Designing a minibinder against a FabA-like domain

The target, a FabA-like domain protein from Bacteroidales, poses a mixed chemical problem. Its site combines a strand edge, whose backbone offers hydrogen bonds, with a largely hydrophobic patch of helices and loops bordered by charged side chains. A 94-residue minibinder has to complement both. Nothing here was measured: the structures and all effects on binding are a model's predictions.

Target sequence: MWLKDKYYKVLARHVSEGCTVFRIALLPDCEVYRGHFPGKPVCPGAFNIQMVKECAMEVSGKALCIRTIKQCRLTAVVSPCTCAELDVAVSLSPVEDGLEVRARVADGEQVYMEYKGLMTVV

Starting binder sequence: GLTVDVSLKKFPFEDEIIKAIMKAPKNIRKLRKKYKDENDEELAYRFFKVFFSELYGRKVSLEEAKEIVKDYEEQGVESAAALFFLFFGGPPRQ

Predicted complex (target, then binder):
Amino acid sequence: MWLKDKYYKVLARHVSEGCTVFRIALLPDCEVYRGHFPGKPVCPGAFNIQMVKECAMEVSGKALCIRTIKQCRLTAVVSPCTCAELDVAVSLSPVEDGLEVRARVADGEQVYMEYKGLMTVV
Amino acid sequence: GLTVDVSLKKFPFEDEIIKAIMKAPKNIRKLRKKYKDENDEELAYRFFKVFFSELYGRKVSLEEAKEIVKDYEEQGVESAAALFFLFFGGPPRQ
Repeated sequence: MWLKDKYYKVLARHVSEGCTVFRIALLPDCEVYRGHFPGKPVCPGAFNIQMVKECAMEVSGKALCIRTIKQCRLTAVVSPCTCAELDVAVSLSPVEDGLEVRARVADGEQVYMEYKGLMTVV
Repeated sequence: GLTVDVSLKKFPFEDEIIKAIMKAPKNIRKLRKKYKDENDEELAYRFFKVFFSELYGRKVSLEEAKEIVKDYEEQGVESAAALFFLFFGGPPRQ
């Protein structure tokens, strides 16, 4: 886990309609915000993809790597200054060579990222 | 709206990319000032020159940075500015 307890921390999780939903807090003291942008932090899209992978590893109990991103749709800029908490909803489906991972990163009605891809067991 | 849609057939160096992103944002303010007349696409290439130099542990020319970004575009990334948004969460000139 590269980002857990550095970029985000998990506040709670529950299962709903075939998804595991993680409620997370964004950590505003993360090192990335020193350069991206002092006084105006912006959450990297790649960090949210990594967070999805880390949540998928929590759900599956397996070490994973990303093979293919079938779709990653970034629909709004997210900042810990304007959005302290997010829901990360993760759904895993077994496939021949690993797991198909679907995820959504959102807070209420505001969606920030929709993700679908293939991850393989390391 | 503000929508970036990406697909990638291969995602190499994912751990190294995360580590490099943790370090790399420190240069964007300097690059914005140096290249103040360049648009988002042009500035993204300037930043990726620095970023890939750090990622690969060697000097990457602007031409090579453009070639690397072109490889991502062939996989489904629309532009250098879109790749920047994917990696860093917003447009380069923001």

At the start, the binder's first strand pairs with target residues I69 to L74. Its first helix covers the surface around target F47, and its fifth reaches target G45, A46 and L74. Each trial edits the current lead, which is initially this design.

Trial 1 changes I to R at position 18, a first-helix residue packed against target L3, A46, F47 and Q50. Predicted affinity falls sharply. The arginine gives up that patch, rests on target W2 and comes close to target K53. Lost hydrophobic packing and repulsion between like charges probably both contribute.

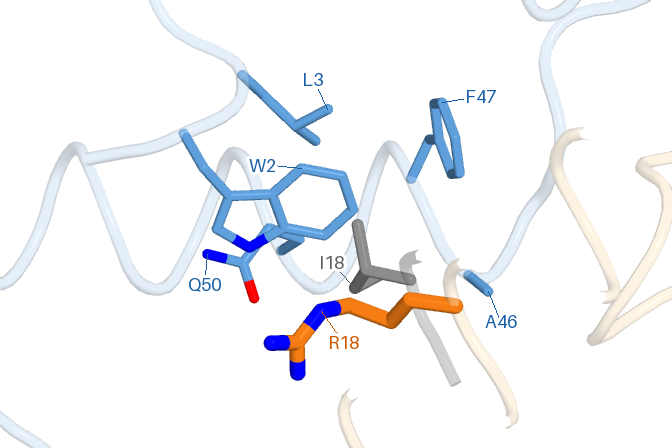
I to R at position 18 beside target W2, L3, A46, F47 and Q50, with the old side chain gray, the new one orange and target residues blue. Here and below, any dashes link polar atoms that lie close in one sampled model; some don't hold up in repeat predictions, and the text doesn't count them.

Trial 2 changes L to F at position 8, where the strand both hydrogen-bonds to the backbone of target I69 and packs against it. Predicted binding is weaker. Phenylalanine keeps both interactions, but binder S7, E14 and I18 each lose a contact, so the larger ring may be nudging its surroundings out of place.

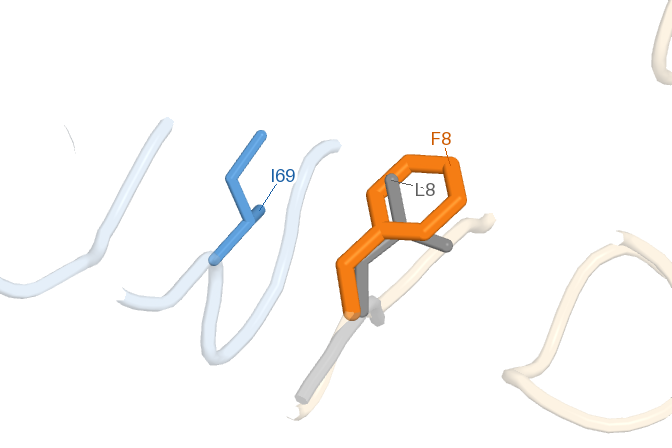
L to F at position 8, with target I69.

Trial 3 combines V to I at position 6, E to K at 14 and L to W at 86. Binder V6 pairs with the backbone of target C72. Binder E14 forms a salt bridge with target K53 and contacts C65 and I66, while binder L86 packs on target L74 and bonds to the backbone of G45 and A46. Predicted affinity decreases greatly. I6 keeps its pairing, but K14 has no steady partner. W86 lies against target I49, C72 and L74, its former backbone bonds pass to binder F87, and binder I18 loses much of its packing. Either the charge reversal or the bulky ring could be responsible.

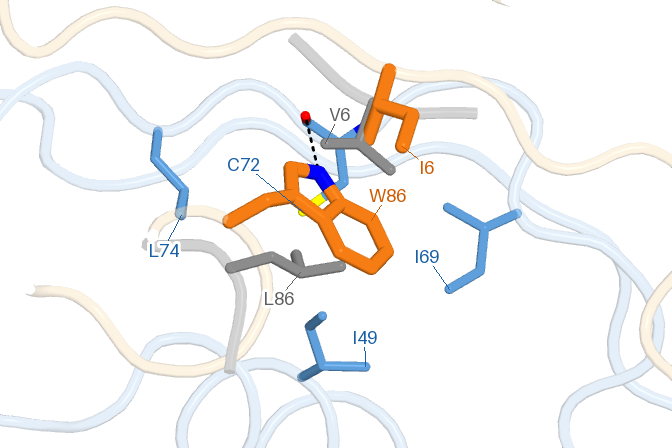
L to W at position 86 and V to I at 6, with target I49, I69, C72 and L74.

Trial 4 changes only L to Q at position 86, the fifth-helix leucine against target L74. The edit is predicted to impair binding severely, and the model cannot place the binder reliably. A polar amide is presumably a poor substitute in this hydrophobic spot.

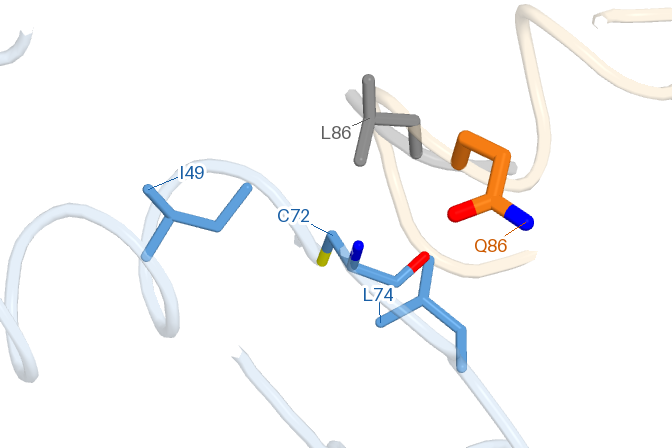
L to Q at position 86, laid onto the earlier design's pose, with target I49, C72 and L74.

Trial 5 makes I to V at position 18, F to Q at 84 and F to L at 85. Binder I18 sits on the patch around target F47, binder F84 has no lasting target contact, and binder F85 lies on target L74 and V77. Predicted binding is far weaker, with no dependable arrangement of the complex. All three edits remove hydrophobic surface, but their effects cannot be separated.

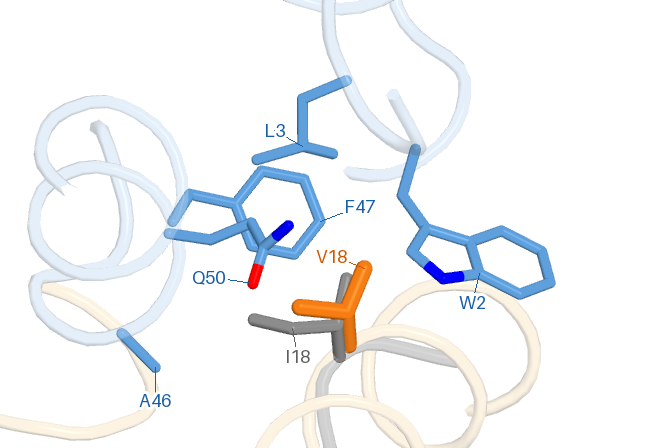
I to V at position 18, with target W2, L3, A46, F47 and Q50.

Trial 6 changes K to R at position 26, a loop residue that only grazes target G35. Predicted affinity is essentially unchanged, and the lead stays. Arginine reaches target R34, but a peripheral contact between two positive side chains probably offers little.

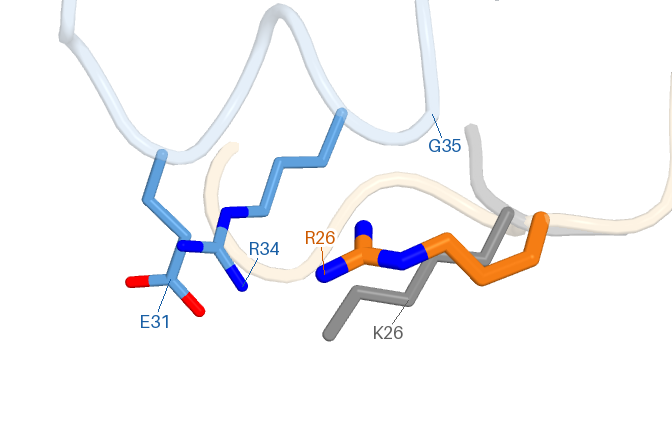
K to R at position 26, with target E31, R34 and G35.

Trial 7 changes F to H at position 85, replacing the ring on target L74 and V77. Predicted binding stays about the same, and the edit is not kept. Histidine merely brushes those residues and target G45, while binder S7 gains a hydrogen bond to the backbone of target K70. The phenyl ring appears dispensable.

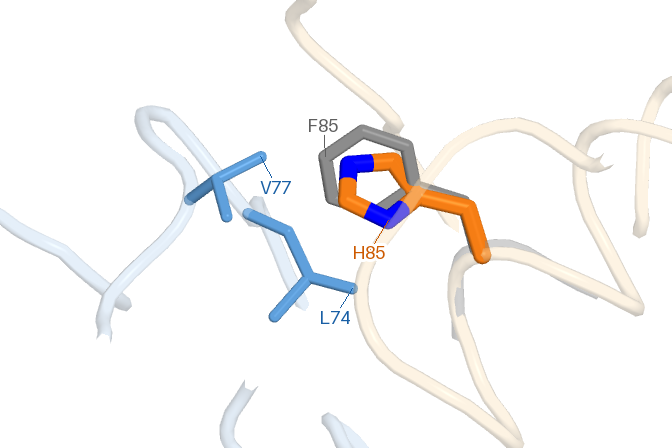
F to H at position 85, with target L74 and V77.

Trial 8 brings V to A at position 4, E to S at 14 and F to N at 88. Binder V4 pairs with the backbone of target L74, binder E14 bridges to target K53, and binder F88 packs on and backbone-bonds to target H36. Predicted affinity decreases. N88 still engages the histidine, but A4 loses its strand bond and S14 has no steady contact. A frayed strand and a missing salt bridge are both plausible causes.

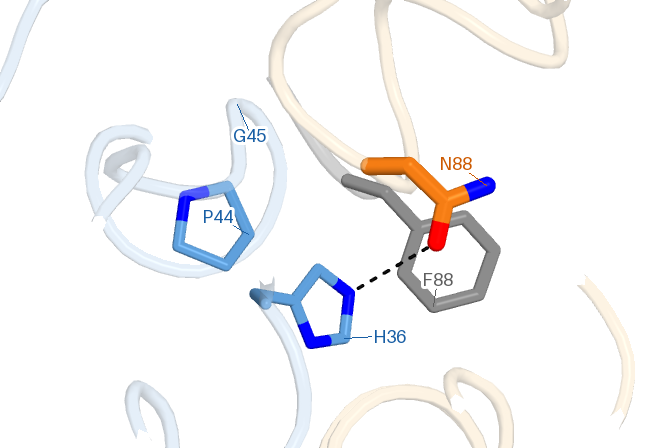
F to N at position 88, with target H36, P44 and G45.

Trial 9 changes D to T at position 5, a strand residue that hydrogen-bonds to target Q71 and packs against Q71 and R73. Predicted affinity rises, and this becomes the current lead. Threonine keeps the packing without that hydrogen bond, and binder S7 and R29 gain bonds to the backbone of target K70 and P38, respectively. Being branched at the beta carbon, threonine suits a strand much better than aspartate does, which may steady the pairing.

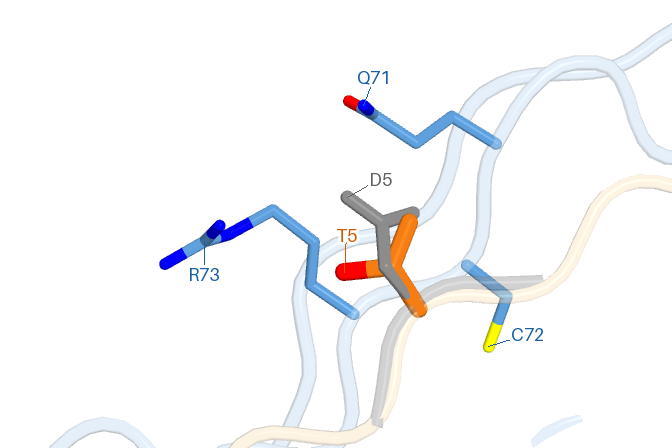
D to T at position 5, with target Q71, C72 and R73.

Trial 10 makes F to I at position 13, D to E at 15 and M to I at 22. Binder F13 has no steady target contact, binder D15 bonds to the backbone of target M1, and binder M22 spreads over target M1, C30, E31, V32 and F47. Together the edits are predicted to impair binding. I13 finds target A46 and I49, but E15 trades its hydrogen bond for packing on target W2, and I22 no longer reaches target M1 or C30. The losses along the first helix may outweigh the new contact.

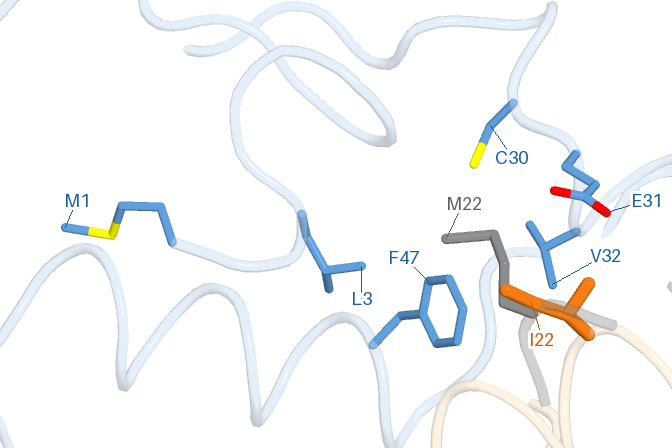
M to I at position 22, with target M1, L3, C30, E31, V32 and F47.

Trial 11 again makes F to I at position 13, now with F to L at 48 and F to R at 85. Of these phenylalanines, only F85 steadily touches the target, at L74 and V77. Predicted binding is stronger, and all three edits join T5 in the current lead. I13 packs on target A46 and I49, while L48 makes no steady contact. R85 packs on target L74 and hydrogen-bonds to its backbone. Both the added hydrophobic packing and the new bond could help, though no edit is tested alone.

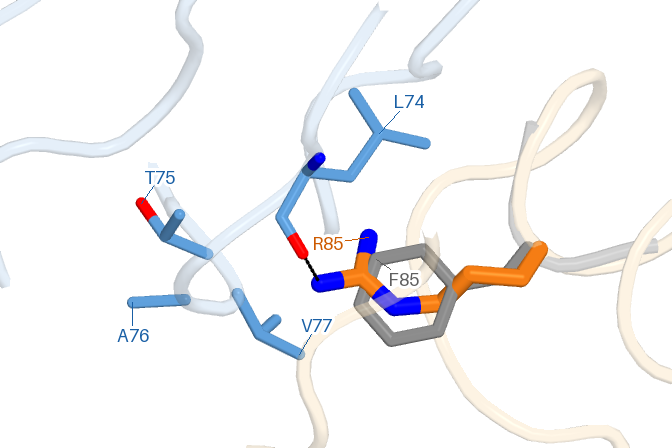
F to R at position 85, with target L74, T75, A76 and V77.

Trial 12 combines E to A at position 16, M to I at 22 and P to R at 25. Binder E16 has no steady target partner, binder M22 covers target C30, E31, V32 and F47, and binder P25 skims target G35. Predicted affinity falls steeply. R25 hydrogen-bonds to target H36 and the V32 backbone, A16 still has no partner, and I22 loses target C30 and F47. Shorter reach at 22 and a less constrained loop without proline are both candidate explanations.

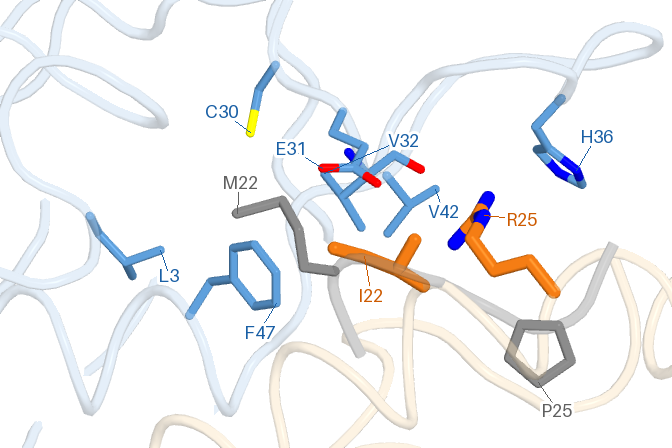
M to I at position 22 and P to R at 25, with target C30, E31, V32, H36 and F47.

Trial 13 makes K to E at position 23, R to Y at 29 and F to A at 87. Binder K23 lacks a steady target contact, binder R29 rests on target P38, and binder F87 lightly touches target P44, G45 and A46. Predicted binding weakens. E23 remains unengaged, Y29 keeps the proline contact, and A87 gains backbone bonds to target G45 and A46. However, binder I13 and I18 both leave target A46, suggesting a small shift across the hydrophobic patch.

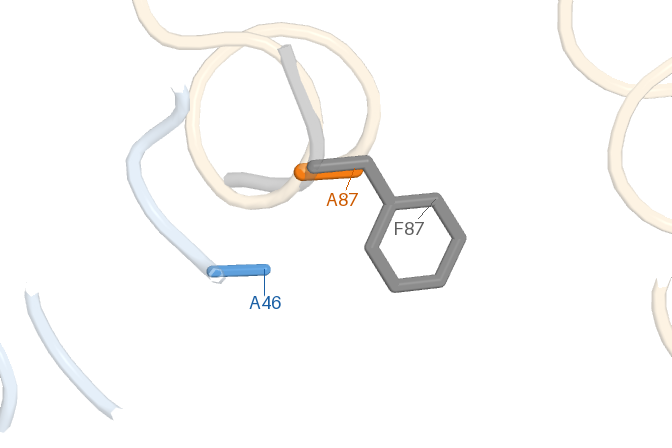
F to A at position 87, with target A46.

Trial 14 makes K to R at position 23, R to Y at 85 and F to M at 88. Binder K23 is unengaged, binder R85 bonds to and packs on target L74, and binder F88 holds target H36. Predicted affinity decreases. R23 finds no partner and M88 preserves the histidine contacts, while Y85 keeps its packing but loses the hydrogen bond. That loss may matter, although binder I13 and I18 also shed contacts.

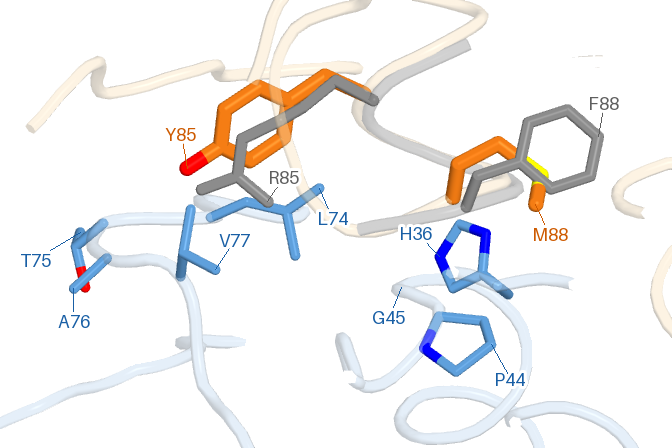
F to M at position 88 and R to Y at 85, with target H36, G45, L74 and V77.

Trial 15 changes L to P at position 2, ahead of the strand and in only passing contact with target L74. Predicted affinity holds about level, so the lead is retained. Proline touches just as lightly, suggesting that this position contributes little.

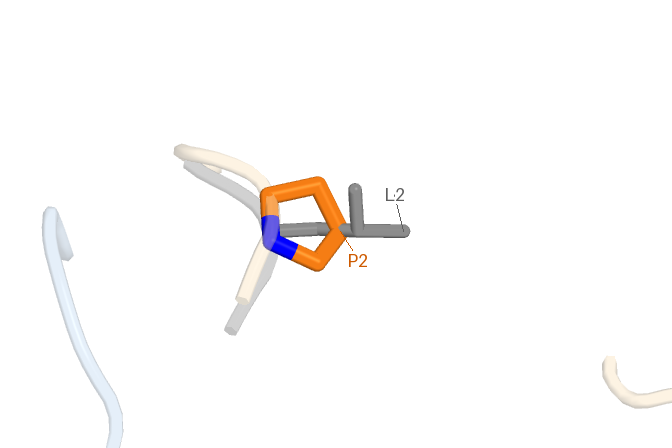
L to P at position 2, with no target residue close enough to be drawn.

Trial 16 changes only P to E at position 25, the loop residue near target G35. The edit is predicted to impair binding. Glutamate packs on target G35 and H36 and hydrogen-bonds to the histidine, yet binder I13 loses target A46 and binder M22 loses target C30. Since arginine here also added contacts in a poorer design, proline's value may lie in shaping the loop.

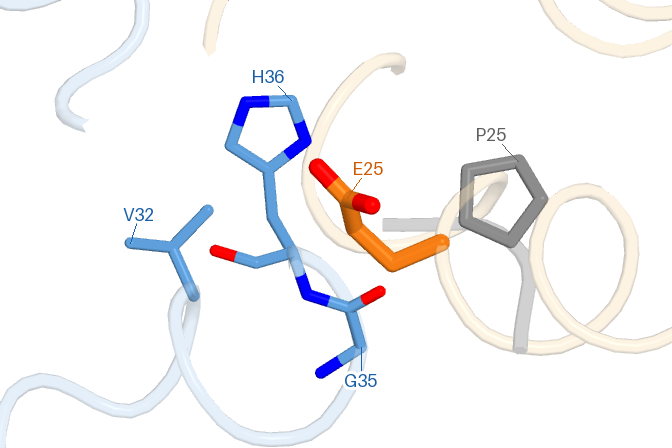
P to E at position 25, with target V32, G35 and H36.

Trial 17 combines L to A at position 86, G to L at 89 and Q to E at 94. Binder L86 meets target G45, A46 and L74, binder G89 lies loosely beside target H36, V42 to G45 and V77, and binder Q94 hydrogen-bonds to target K40. Predicted binding is much weaker, and no trustworthy complex emerges. Alanine could leave a cavity and leucine could crowd the space that glycine allowed, but neither idea can be checked against contacts.

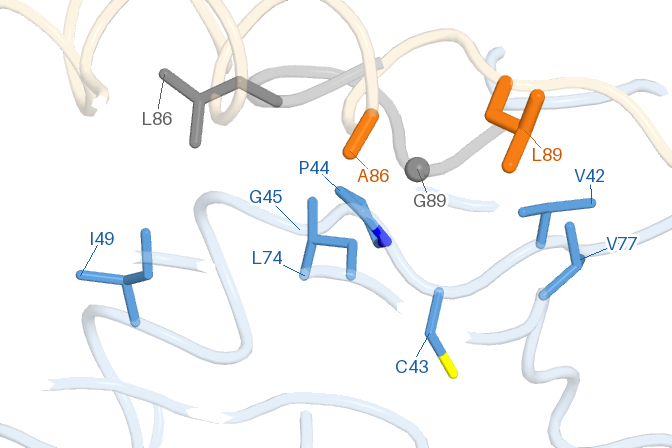
L to A at position 86 and G to L at 89, with target V42, C43, P44, G45, I49, L74 and V77.

Trial 18 changes L to Y at position 86, which packs on target L74 and bonds to the G45 and A46 backbone. Predicted affinity falls. Tyrosine packs on target I49 and I69 instead, and of the two backbone bonds keeps only the one to A46. Taken with the other replacements, this suggests that the spot selects for leucine's size and shape as well as its hydrophobicity.

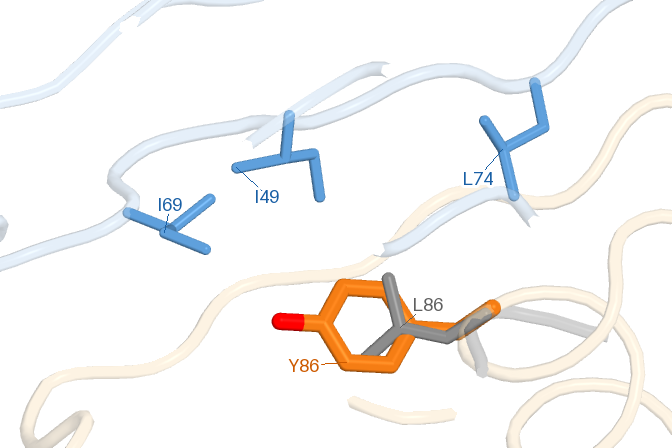
L to Y at position 86, with target I49, I69 and L74.

The best design overall comes from trial 11, carrying D to T at position 5, F to I at 13, F to L at 48 and F to R at 85. Its predicted binding is stronger than that of the start, and its interface is modelled with confidence.

Final binder sequence: GLTVTVSLKKFPIEDEIIKAIMKAPKNIRKLRKKYKDENDEELAYRFLKVFFSELYGRKVSLEEAKEIVKDYEEQGVESAAALFRLFFGGPPRQ

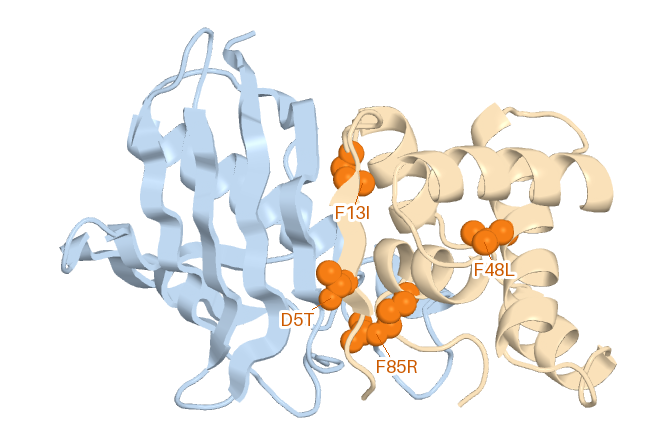
The whole final complex, with the target pale blue, the binder pale orange and the side chains that differ from the start as orange spheres.

The predictions favor a binder whose residues 4 to 8 pair with the target's I69 to L74 strand, with threonine over aspartate at 5 and leucine over phenylalanine at 8. On the target's hydrophobic patch around F47, they favor aliphatic side chains at binder 18 and 21, and probably a long, flexible methionine at 22. Binder 86 does best as leucine, packed on target L74 with its backbone bonded to G45 and A46, while binder 88 holds target H36. Isoleucine at 13 and arginine at 85 belong to the best combination, though their separate contributions are unknown.

The predictions argue against a positive charge at binder 18, polar or large aromatic side chains at 86, and trading proline 25 for a charged residue. Binder positions 2 and 26 tolerate the edits tried, and an extra contact at the rim is not enough by itself to raise predicted affinity.